Scientist: The target is a DUF4242 domain-containing protein from an unclassified Aeromicrobium, possibly a single domain of it: MSAHPHPDEPATSPALWLYKVDTPSGADVLTDAAASAGLTATSFEHSGSTFAAFTCFDHVDERVLHSCLAEHGPTATFILTSDETDDDPRGWL

The starting binder is a nanobody: QVKLEESGGGSVQAGGSLRLSCAASGHTISNAAMGWFRQVPGKEREGVARILPEDELIWYADSVRDRFTISQDNAKNTVYLQMNSLKLEDTAIYYCTLRELSGDPFVRHDDVWGQGTQVTVSS

Predicted starting complex, target first:
Amino acid sequence: MSAHPHPDEPATSPALWLYKVDTPSGADVLTDAAASAGLTATSFEHSGSTFAAFTCFDHVDERVLHSCLAEHGPTATFILTSDETDDDPRGWL
Amino acid sequence: QVKLEESGGGSVQAGGSLRLSCAASGHTISNAAMGWFRQVPGKEREGVARILPEDELIWYADSVRDRFTISQDNAKNTVYLQMNSLKLEDTAIYYCTLRELSGDPFVRHDDVWGQGTQVTVSS
């Protein structure tokens, strides 16, 4: 199994991974760890709930995200990825 | 076993309104991400709207924003799609979706899909 894009494959769009996180401080720790490991990560609050979003370009990024979640995100809840929707989840209301 | 039952589809003239309903059984919608997708036969499915428990996050496709409203009734375990100012382009099969929310970052449930309900908009 290849861990990187094949040269003849269509360019893959980055996938956004969305999580609900129990607290804003927990989201900050998680997104800071992800950013230190080279991922694009952001957190936001909506309607009193806290969310974290991560951009993954490939399976390497997905493994990095998995490691960050294992260390810093045991109470995060997976919501969706952008390849399951047509739009960027950060525009959610 | 989770099951979804869509209803409320039909034919309507452009500018008209329809309300779709989706009754869930086998799982409470208060612990699920609910959504609507649509598909024109021969084309890929596209997301229409998605809603988290307690309306804590709601998403709409740009093409339906301000015309469609997703809502939910926990007592009836039912999600709704109010579709106003309907256009010819809204003609599609509409599917309800449910994804269980686990509280575990490594558990990713698949979406459950209904059988779909036809919406036909005519001029």
């Amino acid at each position: 199994m290849s861990a990187h894009p094949h040269p003849d494959e269509p360019a893959t769009s980055p996938a956004l991974w969305l999580y609900k996180v129990d607290t804003p401080s927990g989201a900050d720790v998680l997104t800071d760890a992800a950013a230190s490991a080279g991922l694009t990560a952001t957190s936001f609050e909506h309607s009193g709930s806290t969310f974290a979003a991560f951009t993954c370009f490939d399976h390497v990024d997905e493994r990095v995200l998995h490691s960050c979640l294992a260390e810093h995100g045991p109470t995060a809840t997976f919501i969706l990825t952008s390849d399951e929707t047509d739009d960027d989840p950060r525009g959610w209301l | 076993q989770v099951k979804l039952e869509e209803s409320g589809g039909g034919s309507v003239q452009a500018g008209g309104s329809l309300r779709l309903s989706c009754a869930a059984s086998g799982h409470t919608i208060s612990n699920a991400a609910m959504g609507w997708f649509r598909q024109v036969p021969g084309k890929e499915r596209e997301g229409v709207a998605r809603i988290l428990p307690e309306d804590e996050l709601i998403w709409y496709a740009d093409s339906v924003r301000d015309r469609f409203t997703i809502s939910q009734d926990n007592a009836k375990n039912t999600v709704y799609l109010q579709m106003n100012s309907l256009k010819l382009e809204d003609t599609a099969i509409y599917y309800c979706t449910l994804r269980e929310l686990s509280g575990d970052p490594f558990v990713r449930h698949d979406d459950v899909w209904g059988q779909g309900t036809q919406v036909t908009v005519s001029s």

Where does it sit?

Colleague: Its CDR2 loop lies against the target's Lys20, His46, Phe51, Ile79 and Trp92. CDR3 reaches the target's helix at His66, Leu69 and Ala70, the strand carrying Phe78, and the acidic Glu84. Every structure and outcome here is computed, with no affinity measured. Numbering runs sequentially along each chain, without an antibody scheme.

Scientist: The first trial changes the binder's Ala33 to Leu, Glu54 to Ala and Phe106 to Leu. What happens?

Colleague: Predicted binding is much stronger, and this becomes the parent sequence. Leu33 reaches the target's Ile79 and Leu80, where alanine had no lasting contact, plausibly filling a hydrophobic gap. Leu106 keeps phenylalanine's helix contacts, and position 54 stays uninvolved. The binder's Asp55 also takes over from Glu56 in bonding to the target's Lys20 and Ser49. No single substitution can be credited.

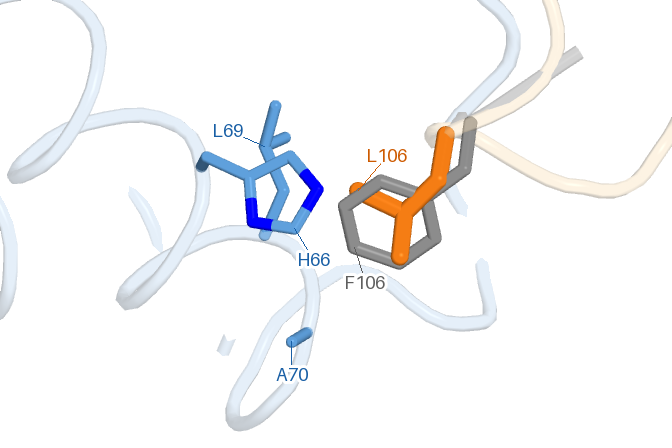
Phe106 to Leu beside target His66, Leu69 and Ala70, with the old side chain gray, the new orange and target residues blue. Dashes in these pictures mark polar contacts in a single prediction; the discussion ignores those that don't recur across predictions.

Scientist: What about Leu52 to Tyr, Ser102 to Pro, Gly103 to Ala and Leu106 to Phe?

Colleague: They are expected to reduce affinity sharply, and no reliable pose emerges. Tyrosine may crowd Leu52's place against the target's Phe51 and Ile79. Proline lacks a backbone NH and could disturb Ser102's hydrogen bond to target Thr77. The starting design already accommodates Phe106.

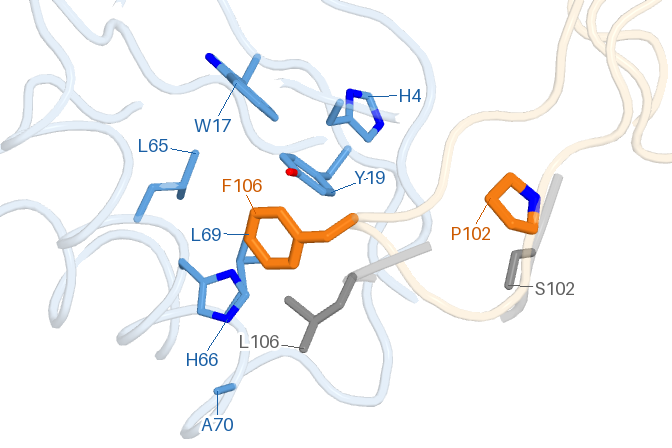
Leu106 to Phe and Ser102 to Pro, with target Tyr19, His66, Leu69 and Ala70.

Scientist: And Leu52 to Tyr, Leu57 to Val, Pro105 to Arg and Leu106 to Ile?

Colleague: Predicted binding is far weaker, with placement uncertain. In the parent sequence, Leu57 nestles among the target's Phe44, His46, Phe51 and Trp92, and Pro105 against its Leu69, Gly73, Pro74 and Ala76. Valine may be too short for the former site, and arginine too long and polar for the latter.

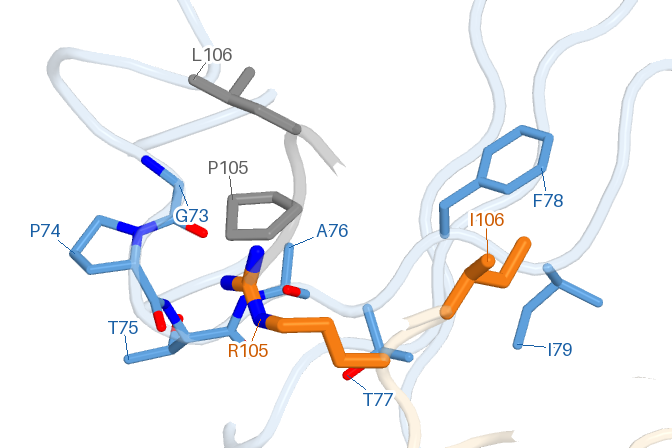
Pro105 to Arg and Leu106 to Ile, overlaid on the parent pose near target Gly73 through Ile79.

Scientist: How do Asp55 to Trp, Ile58 to Leu and Trp59 to Tyr fare?

Colleague: Predicted binding is about unchanged, so the parent sequence stays. The binder shifts. Trp55 gives up the salt bridge to target Lys20 but lies against that residue, Phe51 and Ile79. Tyr59 retains target Trp92 and hydrogen-bonds to Asp87's backbone, while Leu58 remains peripheral. These gains may offset lost packing by the binder's Leu33 and Leu52.

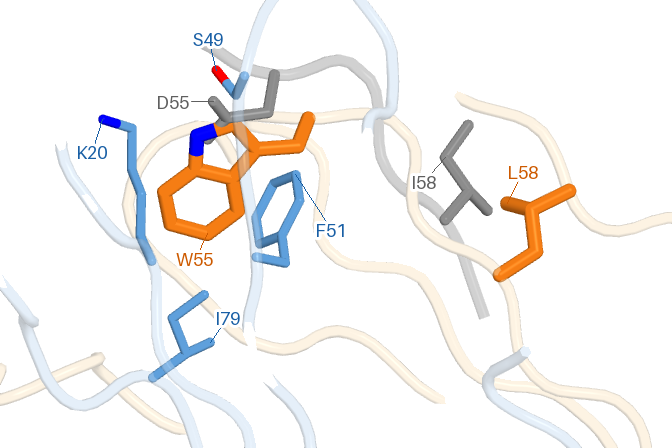
Asp55 to Trp and Ile58 to Leu, with target Lys20, Ser49, Phe51 and Ile79.

Scientist: Take Leu33 to Phe, Glu56 to Asp, Arg99 to Gly and Asp110 to Pro.

Colleague: That set is expected to reduce affinity greatly. Glycine forfeits Arg99's salt bridge to target Glu84 and its hydrogen bond to the Ile79 backbone, a plausible cost. In a shifted pose, Phe33 leaves target Ile79 for Ser82 and Trp92, keeping Leu80. Asp56 preserves the backbone bond to target His46, and Pro110 only grazes the surface.

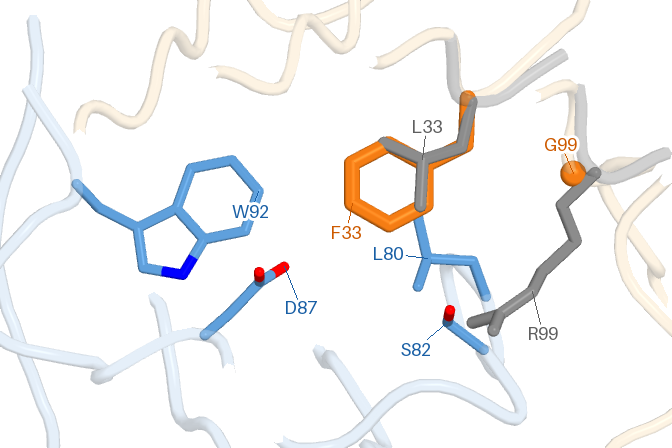
Leu33 to Phe and Arg99 to Gly near target Leu80, Ser82, Asp87 and Trp92, with the old binder overlaid on the new pose.

Scientist: Suppose we combine Leu33 to Phe, Leu57 to His, Arg99 to Lys and Arg108 to Phe.

Colleague: Predicted binding is much weaker, and the model cannot settle on a pose. Lysine keeps the charge but may not reproduce Arg99's hydrogen bonding. Histidine brings polarity into Leu57's aromatic surroundings, and phenylalanine replaces Arg108's flexible chain against the target's Trp17 and Phe78. Any could contribute.

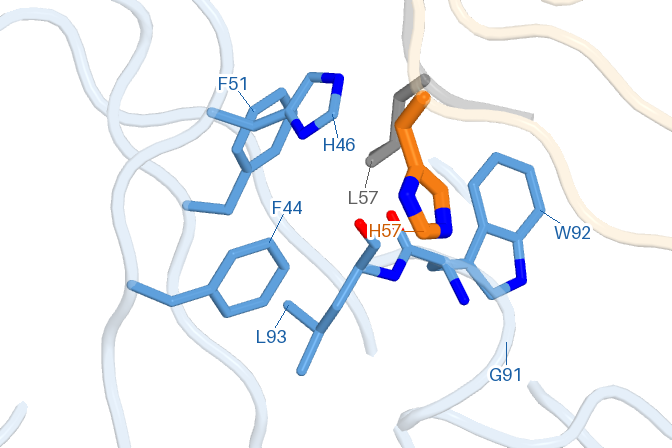
Leu57 to His, overlaid on the parent pose near target Phe44, His46, Phe51 and Trp92.

Scientist: What comes of Leu33 to Asp, Ile58 to His, Pro105 to Phe and Asp111 to Asn?

Colleague: A large drop in affinity is expected, with no dependable structure. Aspartate would put a charge against the target's hydrophobic Ile79 and Leu80, and phenylalanine removes Pro105's backbone constraint. Asn111 should relieve the old aspartate's repulsion with target Glu84, but any benefit is hidden.

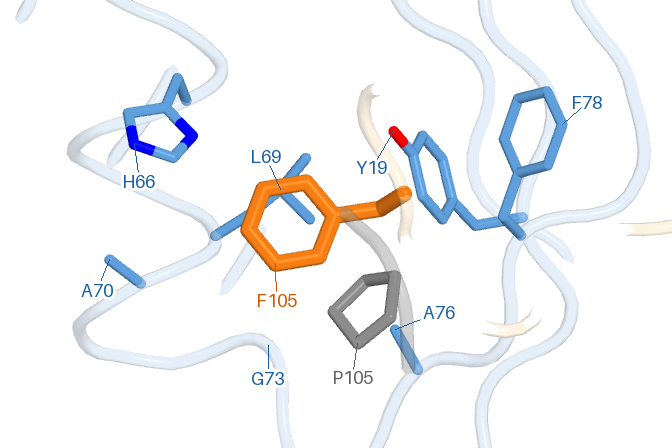
Pro105 to Phe, with target Tyr19, Leu69, Ala70, Ala76 and Phe78.

Scientist: And Leu33 to Tyr, Ser102 to Ile and Pro105 to Val?

Colleague: Here predicted binding is far weaker, and the pose is unresolved. Tyrosine may be too bulky beside the target's Ile79 and Leu80. Isoleucine and valine both branch close to the backbone, which might reshape the CDR3 stretch that meets target Thr77 and Pro74.

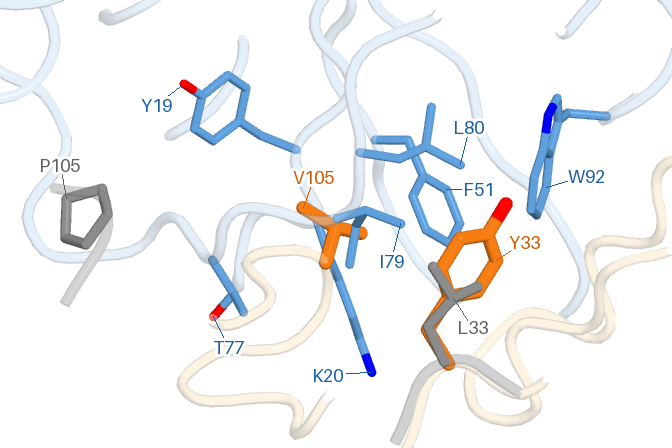
Pro105 to Val and Leu33 to Tyr, overlaid on the parent pose near target Tyr19, Thr77, Ile79 and Leu80.

Scientist: How about Leu52 to Phe, Glu56 to Leu, Leu57 to Val and Leu106 to Gln?

Colleague: These are expected to reduce affinity substantially, leaving no trustworthy arrangement. Leu52 and Leu57 share the target's Phe51, so enlarging one and shortening the other may spoil the fit. Glutamine also makes the contact with target Leu69 and Ala70 more polar.

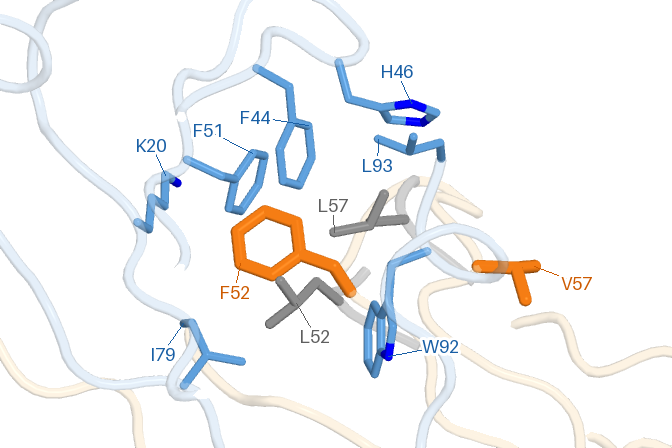
Leu52 to Phe and Leu57 to Val, overlaid on the parent pose near target Phe44, His46, Phe51 and Ile79.

Scientist: What do Arg50 to Phe, Leu57 to Tyr and Arg108 to Phe do?

Colleague: Predicted binding is much weaker, with no credible placement. Arg50 and Leu57 both touch the target's Trp92, and Arg108 its Trp17 and Phe78. Aromatic partners might seem suitable, but rigid rings may fit poorly, and losing positive charge may hurt against this acidic target.

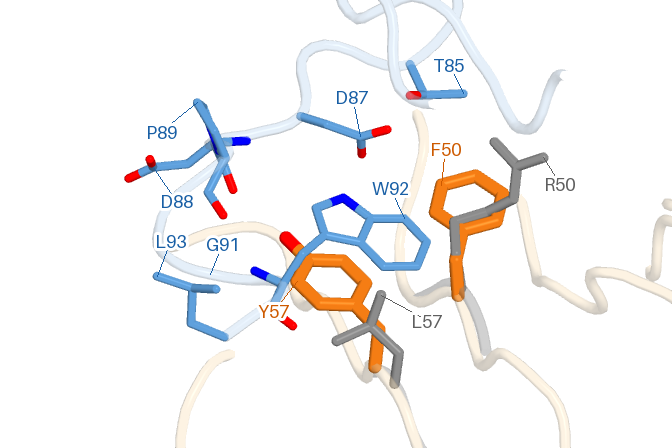
Leu57 to Tyr and Arg50 to Phe, overlaid on the parent pose near target Asp87, Trp92 and Leu93.

Scientist: Consider Trp59 to Ser, Leu101 to Lys, Leu106 to Ile and Arg108 to Lys.

Colleague: Together they are expected to reduce affinity markedly, and the binding geometry is uncertain. Serine removes the broad ring resting on target Trp92, while Lys101 puts a charge where leucine met target Ile79. Those look costlier than the two conservative substitutions, though nothing separates them.

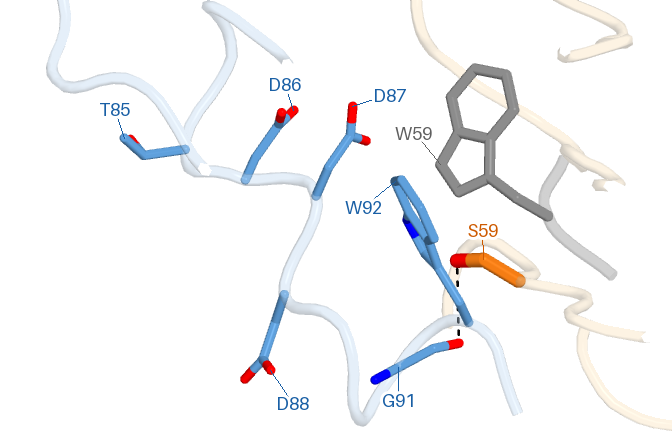
Trp59 to Ser, with target Asp86, Asp87, Gly91 and Trp92.

Scientist: And Glu56 to Gln, Glu100 to Pro, Val107 to Ile and His109 to Pro?

Colleague: They are expected to enhance affinity, giving a new parent sequence. The contacts do little to explain it: Gln56 keeps the backbone bond to target His46, Ile107 still just brushes target Phe78, and neither proline makes a lasting contact. Elsewhere, the binder's Asp55 gains a backbone bond to target His46 and Arg99 gains target Phe78, while Leu101 loses target Ile79 and Ser102 its Thr77 bond. Perhaps the prolines stiffen CDR3, or shedding negative charge helps.

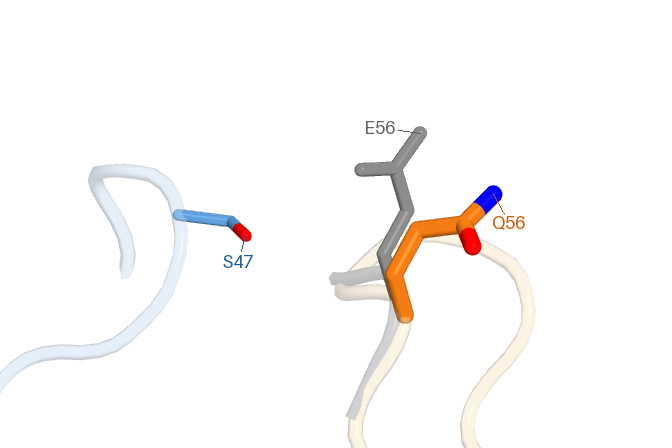
Glu56 to Gln beside target Ser47.

Scientist: What follows from Trp59 to Leu, Asp104 to Tyr and Pro105 to His?

Colleague: Predicted binding is far weaker, in a different pose. Trp59 now spans the target's Leu18, Leu80, Trp92 and Leu93 in the parent sequence, whereas Leu59 meets Phe51 and Leu93. His105 abandons the helix for target Thr81, Ser82 and Asp83, and Tyr104 meets target Phe78 and Thr81. The new contacts apparently cannot replace the old.

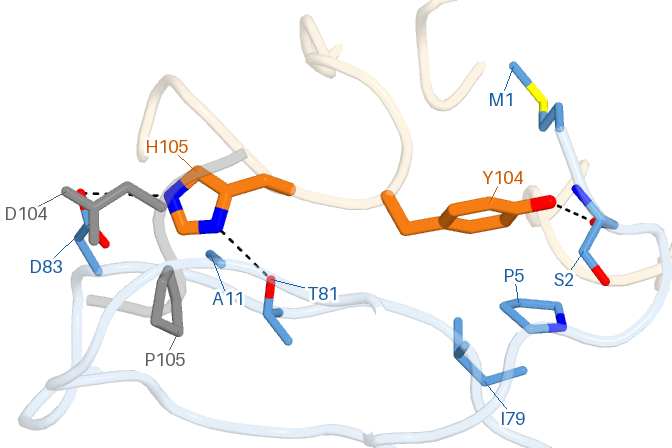
Pro105 to His and Asp104 to Tyr near target Ile79, Thr81 and Asp83, with the old binder overlaid on the new pose.

Scientist: How do Gln56 to Leu, Leu101 to Trp and Arg108 to Trp compare?

Colleague: Expected affinity falls steeply, and no convincing complex forms in the model. Leu101 and Arg108 lie against neighboring target residues, Thr77 and Phe78, where tryptophans may crowd the strand. Gln56 bonds through backbone, so leucine's effect is unclear.

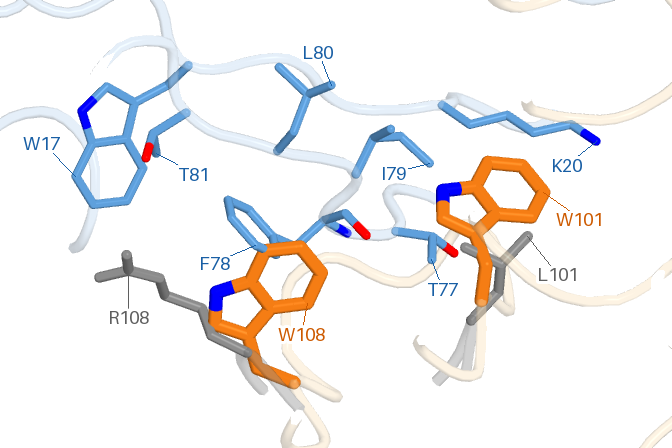
Arg108 to Trp and Leu101 to Trp, overlaid on the parent pose near target Trp17, Thr77 and Phe78.

Scientist: What about Leu52 to Met, Pro105 to Met, Leu106 to Thr and Arg108 to Met?

Colleague: Predicted binding is much weaker. The methionines all keep their predecessors' partners, and Met105 even adds target Ala70 and a backbone bond to Ala76. Thr106, however, loses hold of the target's His66, Leu69 and Ala70, probably being too short. The binder's Asp55 and Trp59 also lose some packing, so threonine may not be solely responsible.

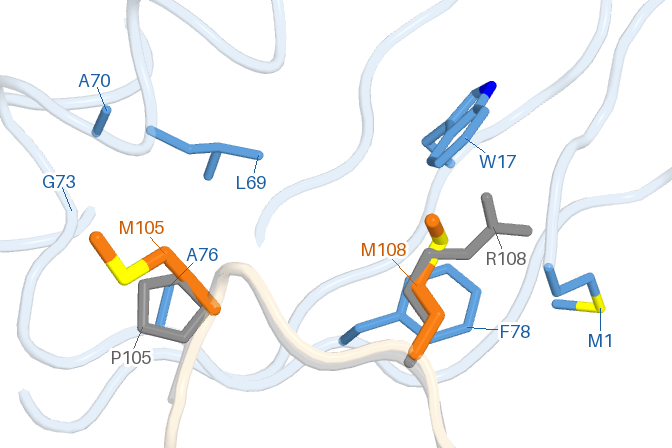
Pro105 to Met and Arg108 to Met, with target Trp17, Leu69, Ala70, Ala76 and Phe78.

Scientist: Take Arg50 to Lys, Asp55 to Glu, Leu57 to Glu and Arg99 to Asn.

Colleague: The combination is expected to reduce affinity severely, and its pose is doubtful. Both arginines form salt bridges with target Glu84 in the parent sequence, which lysine might preserve but asparagine cannot. Glu57 would also place a charge against the target's Phe44 and Phe51.

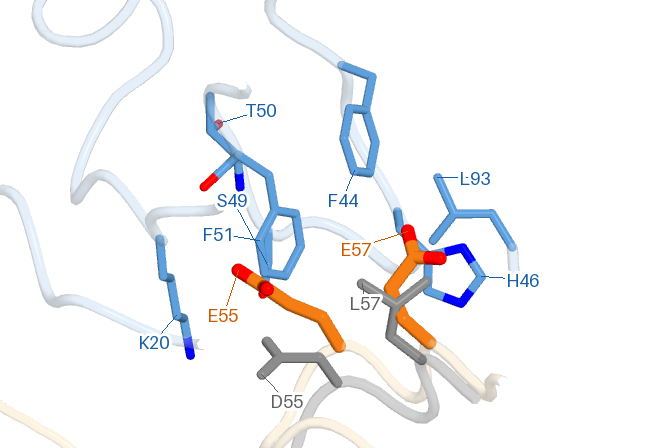
Asp55 to Glu and Leu57 to Glu, overlaid on the parent pose near target Lys20, Phe44, Ser49 and Phe51.

Scientist: And Leu52 to Thr, Asp55 to Glu and Gln56 to Trp?

Colleague: Predicted binding is far weaker. Thr52 loses target Phe51 and scarcely reaches Ile79. Glu55 keeps aspartate's charge but loses its bonds to the target's Lys20, His46, Ser47 and Ser49. Trp56 instead covers target Lys20, Ser49 and Phe51, apparently without making up the loss.

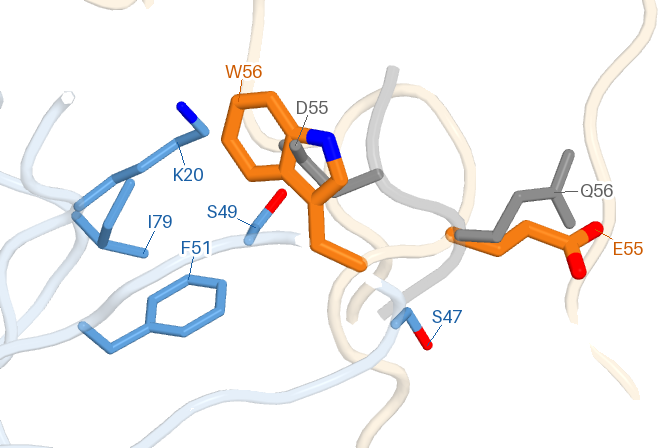
Asp55 to Glu and Gln56 to Trp near target Lys20, Ser49 and Phe51, with the old binder overlaid on the new pose.

Scientist: What happens with Arg50 to Ser, Leu57 to Phe and Leu101 to Phe?

Colleague: A large reduction in affinity is expected. Both phenylalanines keep their old partners, with Phe57 adding target Leu18 and Phe101 target Ile79. But Ser50 loses arginine's contacts with the target's Glu84 and Trp92, and the binder's Asp55 loses its backbone bonds. The extra hydrophobic contact seems not to compensate.

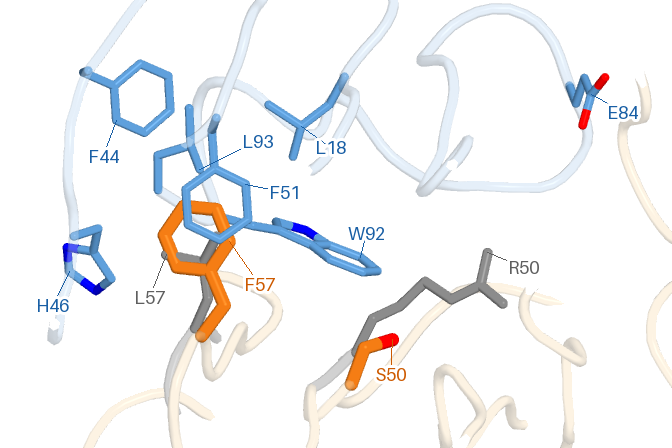
Leu57 to Phe and Arg50 to Ser, with target Leu18, Phe44, Phe51, Glu84 and Trp92.

Scientist: Which design comes out best overall?

Colleague: The one carrying Leu33, Ala54, Gln56, Pro100, Leu106, Ile107 and Pro109. Its interface is confidently modelled, and predicted binding is much stronger than at the start: QVKLEESGGGSVQAGGSLRLSCAASGHTISNALMGWFRQVPGKEREGVARILPADQLIWYADSVRDRFTISQDNAKNTVYLQMNSLKLEDTAIYYCTLRPLSGDPLIRPDDVWGQGTQVTVSS

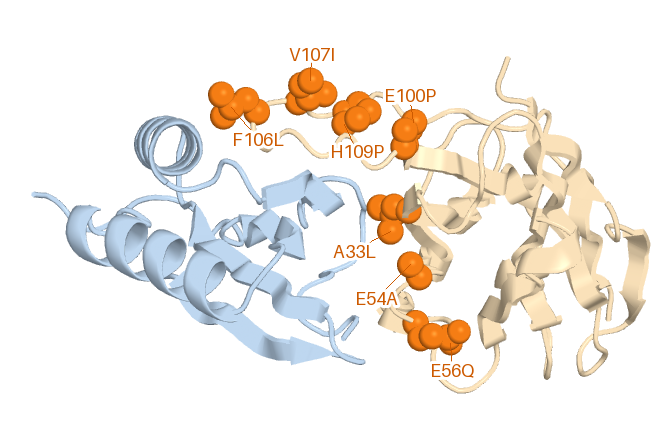
The whole final complex, with the target pale blue, the binder pale orange and side chains that differ from the start as orange spheres.

Scientist: So what does this target want from a binder?

Colleague: Substitutions always come in groups here, so these are inferences. The predictions favor medium-sized hydrophobic side chains: Leu33 on the target's Ile79 and Leu80, Leu52 and Leu57 around its Phe51, and Pro105 and Leu106 at its helix. They favor an aromatic at binder position 59 against target Trp92, Arg50 and Arg99 paired with target Glu84, and Arg108 along target Trp17 and Phe78. The binder's Asp55 suits target Lys20 and Ser49, although a variant with tryptophan there holds level.

They disfavor charges in the hydrophobic patches, shortening those leucines, removing the arginines, and adding bulky rings simply to touch more of the target.